# Designing a minibinder against large ribosomal subunit protein eL22

Target, eL22: MVKGKKSIVKFVIDCTQPVDDKVLDVAQFEKYLHDRLKIGGKTGQLATSGVVLSRDRTKLTVASPAELGFSKRQLKYLSKRYLKKQQLKNYMRVVAASKNSYEMRYYAISGGDGDDEE

Starting binder: SEQERKQERRRRLFTFMLGDYVRLVRRVEAQGGASEDQERRLAALAQIMRNLVQLLPEDGLVQVDQEELHDDSLTPREVAEFMQRMQRQLEQQ

Structure prediction before any mutation:
């Protein structure tokens, strides 16, 4: 009965600034997320749940079935944890860039000068 | 321009990290050695700064603005010493 197209929601983490500056290794960050993202309270369930984590140069995308209710907030949490692990917590923050996206921004270098570009 | 914005961002980040690095080195020297967490942080900061220097114009490091260090306890001599140390490390990579 459920053979129609399923709606897919994509969540993006834009790491362009730190990746361009060679401050962050996006492949390592992708692996970190892959290992720690939880579905139904359990890690390691991405493939079995139809959740695809992919990387496009400086951006990470999580594509999830809409009915799964994948938590955007989990992405923020894990991203912040990763910045702490990489000793970047004092220089960068994870901010909501749009409804379904986060961006990694520097504190002291870019945050005070930008227009509100949300 | 976008390229000028990138270069300014990299220079400012390098300057902020350099201040943190120097302050951490001072703390380690005052206490007679580094904890494991401090060693990890020193290594991480040094590696990131080395990466940033490779992206800056060759003369970018000599233009570190002392006011941007946000720590008036850092003397120009100390800054120059750490910049020179970082330059030597780059030549060895």
């Amino acid at each position: 009965m459920v053979k129609g197209k399923k709606s897919i929601v994509k969540f993006v983490i834009d790491c362009t600034q730190p990746v361009d500056d060679k401050v962050l290794d996006v492949a390592q960050f992708e692996k970190y997320l892959h290992d720690r993202l939880k579905i139904g309270g359990k890690t390691g369930q991405l493939a079995t749940s139809g959740v695809v984590l992919s990387r496009d140069r400086t951006k990470l995308t999580v594509a999830s079935p809409a009915e799964l209710g994948f938590s955007k907030r989990q992405l923020k949490y894990l991203s912040k944890r990763y910045l702490k692990k990489q000793q970047l917590k004092n220089y960068m923050r994870v901010v909501a860039a749009s409804k379904n996206s986060y961006e990694m921004r520097y504190y002291a270098i870019s945050g005070g000068d930008g227009d509100d570009e949300e | 321009s976008e390229q000028e914005r990138k270069q300014e961002r990299r220079r400012r980040l390098f300057t902020f990290m350099l201040g943190d690095y120097v302050r951490l080195v001072r703390r380690v020297e005052a206490q007679g050695g580094a904890s494991e967490d401090q060693e990890r942080r020193l290594a991480a900061l040094a590696q990131i700064m080395r990466n940033l220097v490779q992206l800056l114009p060759e003369d970018g490091l000599v233009q570190v603005d002392q006011e941007e260090l946000h720590d008036d306890s850092l003397t120009p001599r100390e800054v120059a010493e750490f910049m020179q140390r970082m330059q030597r490390q780059l030549e060895q990579q």

Every structure and binding outcome here is a computed prediction; nothing has been measured.

## Step 1: p.Ile48Thr + p.Asn51Gly + p.Leu55Pro

Predicted affinity falls sharply from that of the starting binder, which remains the working design. On the binder's helix 2, Ile48 originally rests against target Val23, Asn51 hydrogen-bonds to the backbone of target Lys22, and Leu55 covers target Asp21 and Lys22. The variant cannot be placed reliably, plausibly because glycine and proline destabilize this helix.

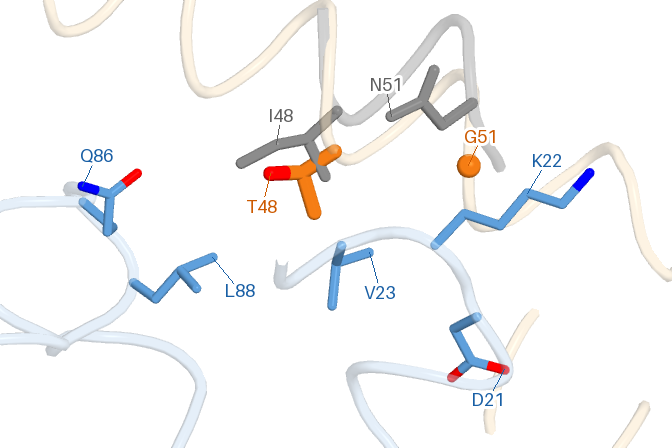
Binder p.Ile48Thr and p.Asn51Gly, old side chains gray and new orange, with target Asp21, Lys22 and Val23 in blue. Only one of the repeated predictions is pictured each time, with dashes for its possible hydrogen bonds; a bond that most other predictions lack is treated as absent in the text.

## Step 2: p.Phe14Leu + p.Thr15Phe + p.Phe16Ile + p.Ile48Val

This set is expected to help, and becomes the working design. On helix 1, binder Phe16 lies against target Ile109, whereas its replacement, Ile16, meets target Tyr91. The smaller Val48 still reaches target Val23, and binder positions 14 and 15 make no lasting contact before or after. A better hydrophobic fit is possible, but no single substitution can be credited.

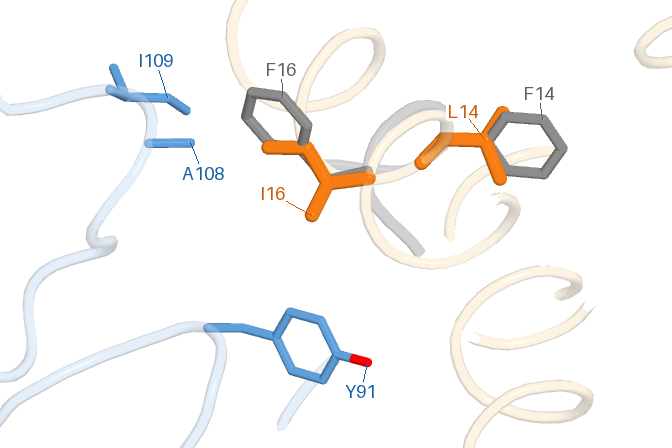
Binder p.Phe16Ile and p.Phe14Leu, with target Tyr91, Ala108 and Ile109.

## Step 3: p.Arg9Leu + p.Ile16Leu + p.Arg41Ala + p.Asn51Trp

A large loss of affinity is predicted, and the set is dropped. Binder Arg9, on helix 1, forms a salt bridge with target Asp21, while Arg41, on helix 2, hydrogen-bonds to target Tyr91. Leucine and alanine side chains can do neither, which may be why no dependable complex emerges.

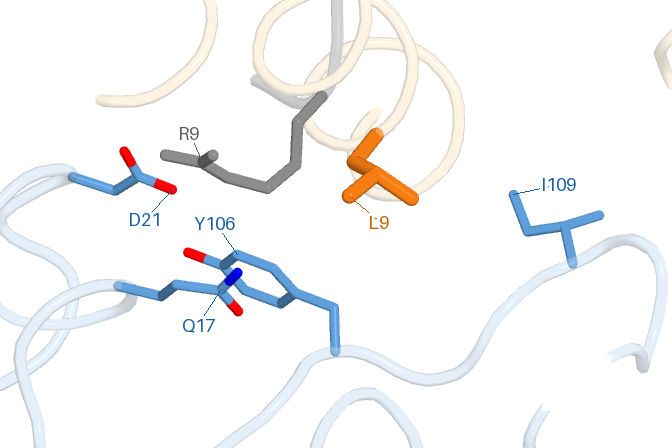
Binder p.Arg9Leu, with target Gln17, Asp21, Tyr106 and Ile109.

## Step 4: p.Arg9Phe + p.Leu45Ser + p.Asn51Asp

These substitutions are expected to hurt badly and are discarded. The variant's placement is uncertain, so only the old contacts offer clues. Phenylalanine removes the charge paired with target Asp21, serine withdraws helix 2's hydrophobic Leu45 from target Tyr91, and aspartate brings negative charge near an already acidic stretch.

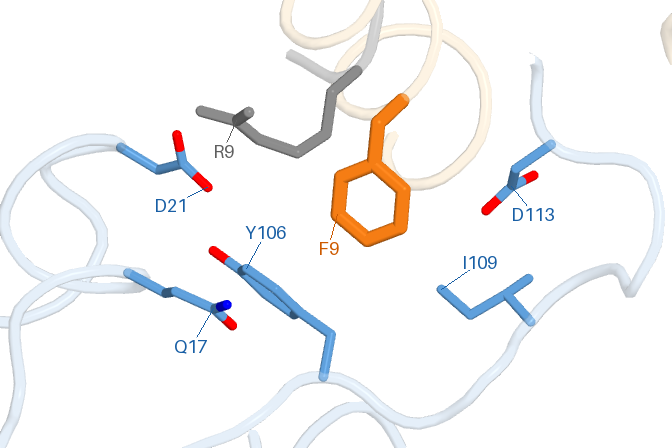
Binder p.Arg9Phe, with target Gln17, Asp21, Tyr106 and Ile109.

## Step 5: p.Arg10Lys + p.Ile16Met + p.Asp20Tyr + p.Arg41His

Predicted affinity drops steeply, so the working design stands. On helix 1, binder Arg10 pairs with target Asp21 and hydrogen-bonds to the backbone of target Asp20. The binder's own Asp20 and Arg41 hydrogen-bond to target Tyr91. The variant has no reliable binding mode, perhaps because the replacements cannot reproduce this polar geometry.

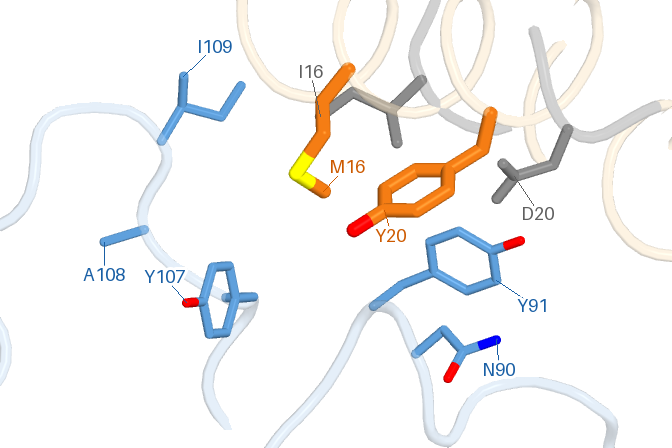
Binder p.Asp20Tyr and p.Ile16Met, with target Asn90, Tyr91 and Ile109.

## Step 6: p.Ile16Leu + p.Asn51Leu + p.Leu52Ile + p.Leu55Val

The combination is expected to hurt greatly and is not kept. Binder Leu51 still touches target Lys22 but cannot make asparagine's hydrogen bond. The shorter Val55 loses target Asp21, and binder Arg9 leaves target Gln17. Binder Leu16 retains target Tyr91 and Ile52 settles against target Val23, apparently without compensating.

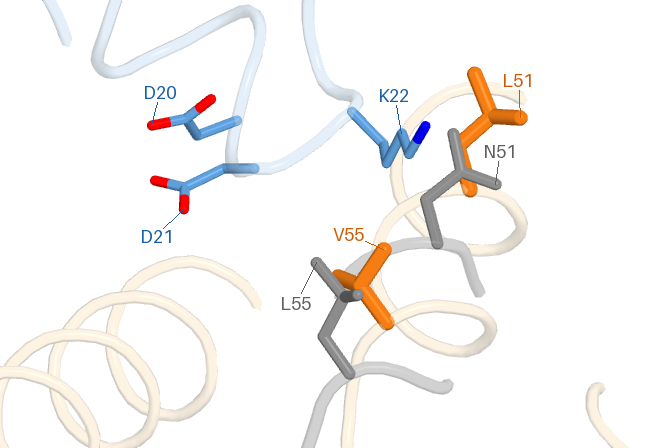
Binder p.Leu55Val and p.Asn51Leu, with target Asp20, Asp21 and Lys22.

## Step 7: p.Arg9Met + p.Leu13Val + p.Ile16Ala + p.Arg41Gln

Predicted affinity falls, and the variant is set aside. Binder Met9 keeps target Tyr106 but loses the salt bridge, while Gln41 keeps target Gln87 but loses the hydrogen bond to Tyr91. On helix 1, the smaller Val13 and Ala16 retain their partners. The binder shifts, gaining contact with target Leu88 and Val23, while its Arg10 loses the backbone bond and its Leu55 leaves target Lys22. Added packing seems a poor exchange for these interactions.

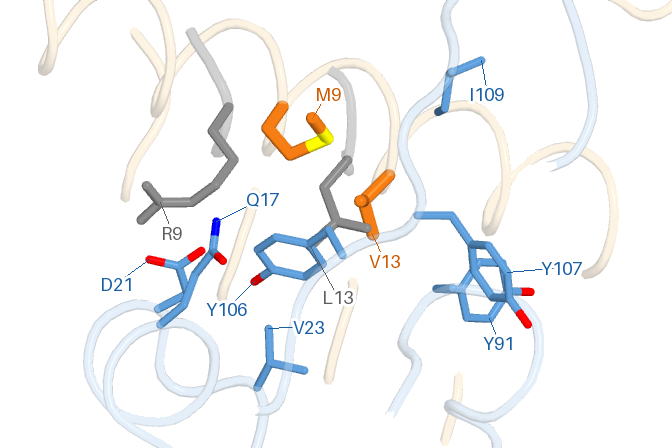
Binder p.Arg9Met and p.Leu13Val, with target Asp21, Tyr91 and Tyr106.

## Step 8: p.Arg10Asp + p.Leu13Ile + p.Ala44Gly

Much weaker binding is predicted, and nothing carries forward. Aspartate at binder position 10 would face target Asp21 with like charge, and glycine may loosen helix 2 where Ala44 meets target Gln87. Either could contribute to the lack of a well-defined complex.

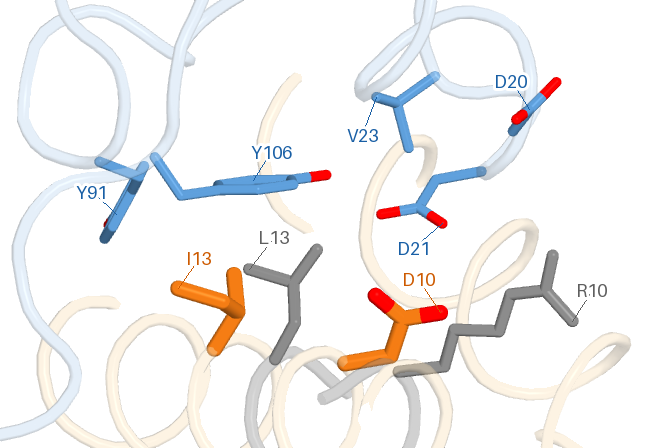
Binder p.Leu13Ile and p.Arg10Asp, with target Asp20, Asp21, Tyr91 and Tyr106.

## Step 9: p.Leu13Pro + p.Ile16Phe + p.Arg41Glu + p.Asn51Ser

Predicted affinity falls a long way, leaving the working design unchanged. Proline probably distorts helix 1 where binder Leu13 meets target Tyr91 and Tyr106. Glutamate reverses the charge at binder position 41, and serine may fall short of the target's Lys22 backbone. The modelled complex is too uncertain to check these ideas.

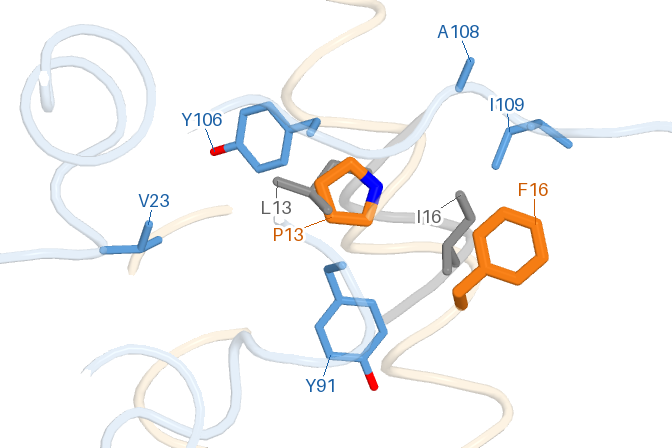
Binder p.Leu13Pro and p.Ile16Phe, with target Tyr91, Tyr106 and Ile109.

## Step 10: p.Glu8Arg + p.Arg12Gly + p.Ser35Thr + p.Leu74Lys

Predicted affinity rises, and all four substitutions join the working design. None of the replaced residues holds the target steadily. On helix 1, the new Arg8 grazes target Gly111 and Gly112, and Gly12 brushes target Ile109; binder loop residues Thr35 and Lys74 remain unengaged. Such faint contacts explain little, although arginine may suit the target's acidic tail better than glutamate.

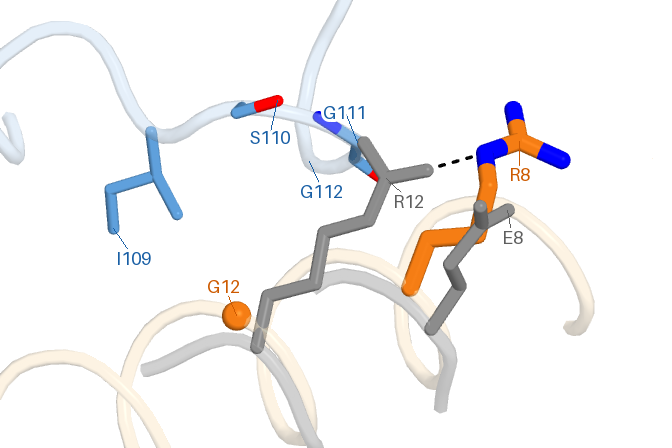
Binder p.Arg12Gly and p.Glu8Arg, the old binder overlaid on the new pose, with target Ile109 through Gly112.

## Step 11: p.Arg9Lys + p.Met17Trp + p.Asp20Phe + p.Arg40Lys

This set is expected to hurt severely and is rejected. On helix 1, binder Met17 and Asp20 both lie against target Tyr91. Large aromatics could crowd that ring, and phenylalanine cannot keep aspartate's hydrogen bond. The lysines preserve charge near target Asp21 and Gln87, yet no trustworthy arrangement is found.

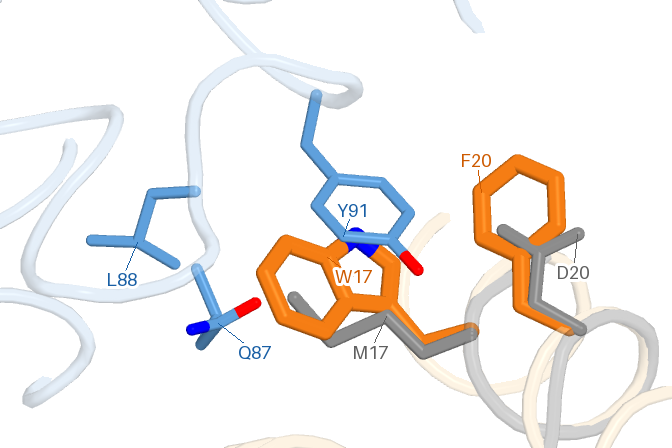
Binder p.Met17Trp and p.Asp20Phe, overlaid on the earlier design's pose, with target Gln87, Leu88 and Tyr91.

## Step 12: p.Gln7Asn + p.Glu67Ala + p.Glu78Gln

These substitutions are expected to help and are carried forward. They sit on helices 1, 3 and 4, without persistent target contact before or after, so their own contacts do not explain the gain. Removing negative charge may favor approach to the acidic site. In the resulting design, binder Arg8 hydrogen-bonds to the backbone of target Gly111 and forms a salt bridge with target Asp115.

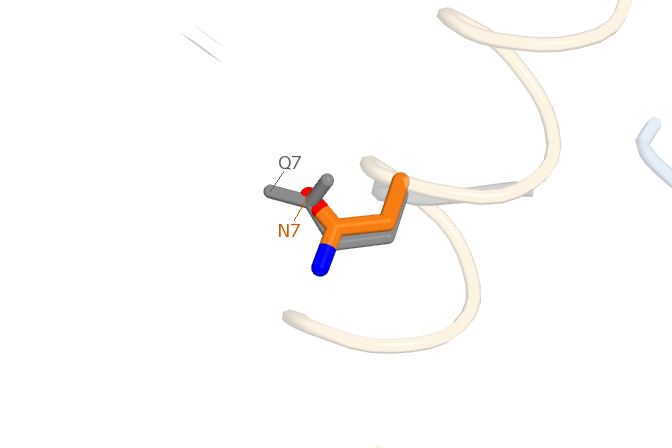
Binder p.Gln7Asn, with no target residue near enough to draw.

## Step 13: p.Arg26Glu + p.Pro57Ala + p.Phe82Leu

Predicted affinity is essentially unchanged, and the working design stays. These positions, in helix 1, a loop and helix 4, do not engage the target in either version. Binder Leu13 loses contact with target Ile109 at no evident net cost.

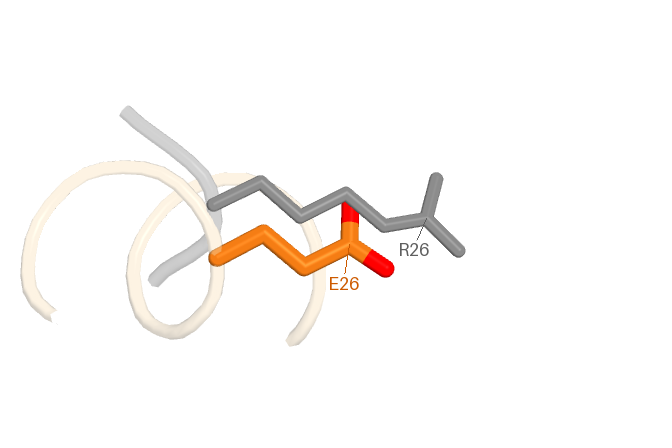
Binder p.Arg26Glu, with no target residue near enough to draw.

## Step 14: p.Arg8Lys + p.Leu13Met + p.Ile16Met + p.Asn51Thr

The changes are expected to hurt and are not adopted. Binder Lys8 loses arginine's bonds to target Gly111 and Asp115, both methionines miss target Ile109, and Thr51 touches target Lys22 without a hydrogen bond. Binder Arg9 also loses its salt bridge, Arg10 its backbone bond, and Leu55 its contact with target Lys22. Seemingly conservative substitutions can together unsettle residues that were never changed.

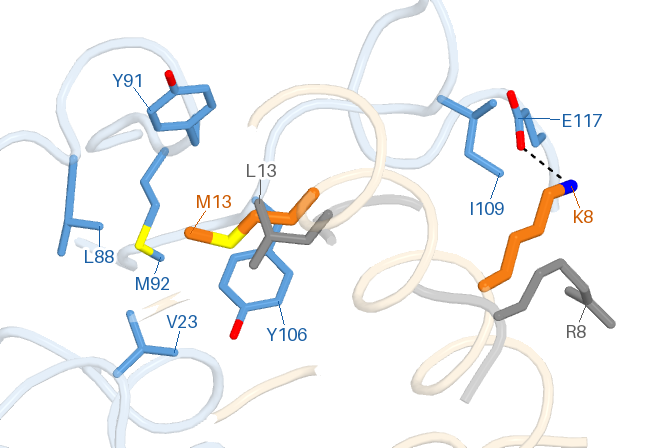
Binder p.Leu13Met and p.Arg8Lys, with target Tyr91, Tyr106 and Ile109.

## Step 15: p.Lys6Ile + p.Asp20Glu + p.Leu45Phe + p.Leu55Phe

Predicted affinity falls heavily, and the set is dropped. Binder Glu20 and Phe55 preserve their predecessors' contacts, and position 6 on helix 1 stays marginal. However, binder Phe45 meets target Gln87 instead of Tyr91, and binder Leu13 loses target Ile109. The larger rings may fit poorly in spaces that suit leucine.

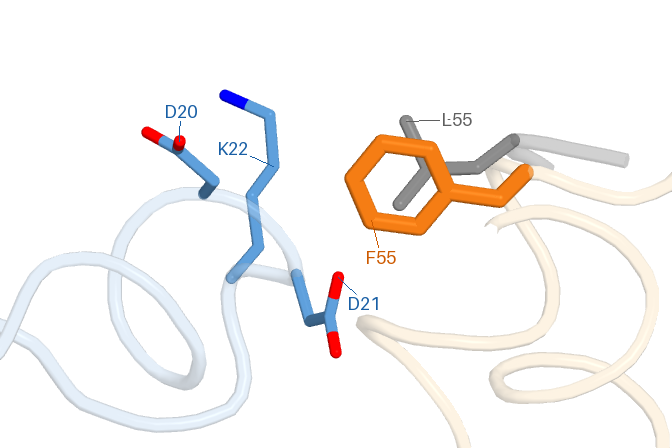
Binder p.Leu55Phe, with target Asp20, Asp21 and Lys22.

## Step 16: p.Arg5Lys + p.Arg8Lys + p.Leu45Glu + p.Leu55Ile

A steep decline in affinity is predicted, so the working design holds. Binder Lys5 gives up a faint contact with target Asp115, and Lys8 merely rests against target Gly111. Binder Glu45 trades packing for a hydrogen bond to target Tyr91, binder Asp20 stops packing against that ring, and Ile55 loses target Lys22. The new bond apparently cannot repay these losses.

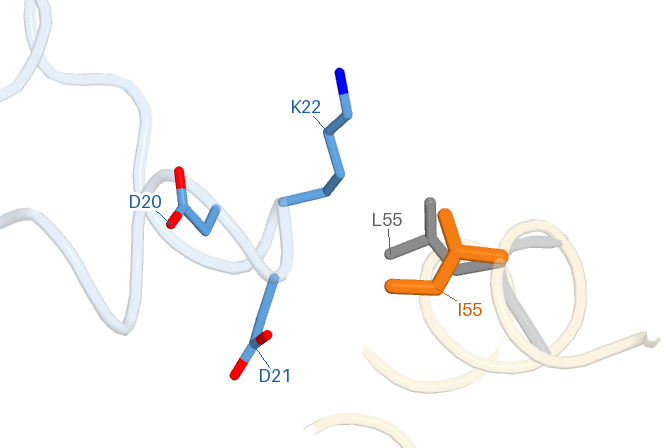
Binder p.Leu55Ile, with target Asp20, Asp21 and Lys22.

## Step 17: p.Arg41Leu + p.Asn51His + p.Leu55Asp

This helix 2 combination is expected to hurt greatly and is discarded. It replaces the binder residues lying against target Gln87, Lys22 and Asp21, and leaves the binding mode unresolved. Repulsion between binder Asp55 and target Asp21 is one plausible cause.

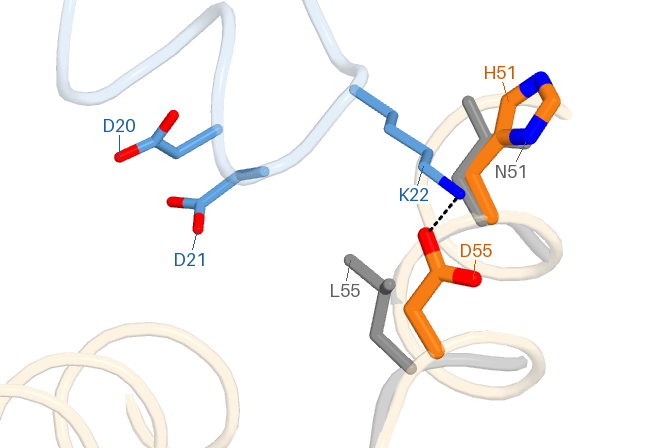
Binder p.Leu55Asp and p.Asn51His, with target Asp20, Asp21 and Lys22.

## Step 18: p.Lys6Ser + p.Arg9Gln + p.Met17Leu + p.Val48Ala

Predicted affinity is far lower, and none of these is retained. Binder Gln9 loses target Asp21 and Tyr106, Ala48 only skims target Val23, and Ser6 gives up a slight contact with target Asp20. Binder Leu17 keeps target Tyr91, but binder Arg10 loses its backbone bond. Both helices appear to loosen their hold.

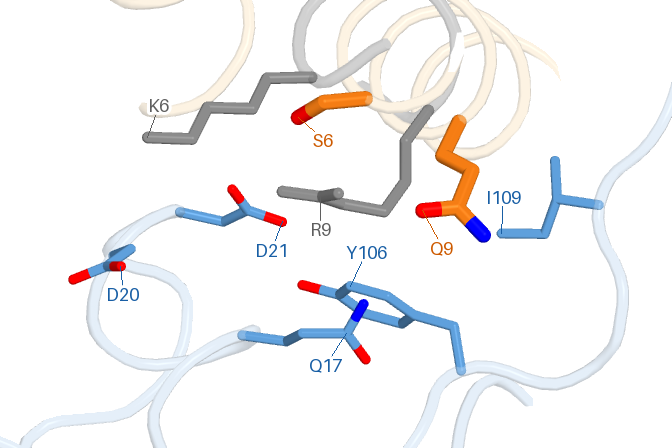
Binder p.Arg9Gln and p.Lys6Ser, with target Gln17, Asp20, Asp21 and Tyr106.

## Step 19: p.Arg8Lys + p.Arg9Tyr + p.Arg10Ile + p.Leu13Asn

These substitutions are expected to hurt severely, and the working design is retained. They remove the binder arginines paired with target Asp115 and Asp21, and put a polar side chain where Leu13 meets target Tyr91, Tyr106 and Ile109. Losing both charge pairing and hydrophobic packing probably explains why no credible complex is modelled.

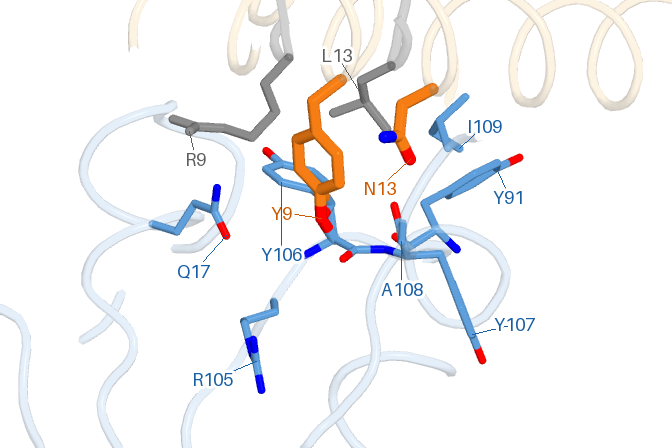
Binder p.Arg9Tyr and p.Leu13Asn, with target Gln17, Tyr91, Tyr106 and Ile109.

## The final design

The best design comes from step 12 and combines the substitutions of steps 2, 10 and 12. Its predicted affinity is far above that of the starting binder, and its interface is modelled with confidence.

Final binder: SEQERKNRRRRGLLFIMLGDYVRLVRRVEAQGGATEDQERRLAALAQVMRNLVQLLPEDGLVQVDQAELHDDSKTPRQVAEFMQRMQRQLEQQ

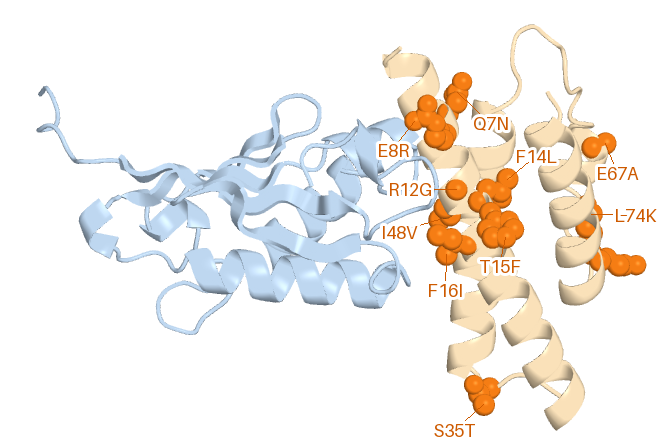
The final complex, target pale blue and binder pale orange, with side chains that differ from the start as orange spheres.

## What eL22 wants from a binder

The predictions favor arginines on helix 1 facing the target's acidic residues: binder Arg8 for target Asp115, and Arg9 and Arg10 for target Asp21. Arginine's long reach and broad hydrogen-bonding group may matter beyond its charge, since every variant with lysine at one of these positions fares worse.

Around target Tyr91, they favor flexible or branched hydrophobic side chains, namely binder Leu13, Ile16, Met17 and Leu45, with binder Asp20 supplying a hydrogen bond. Leu13 also reaches target Tyr106 and Ile109. Along helix 2, they favor Arg41 and Ala44 beside target Gln87, Val48 against target Val23, Asn51 bonded to the backbone of target Lys22, and Leu55 across target Asp21 and Lys22.

The predictions disfavor proline in the contacting helices, acidic residues facing target Asp21, added aromatic bulk around target Tyr91, and polar replacements for the interface leucines. Gains come with modest hydrophobic adjustments and with peripheral changes that remove negative charge. Because every step changes several residues together, these preferences are inferences from combinations.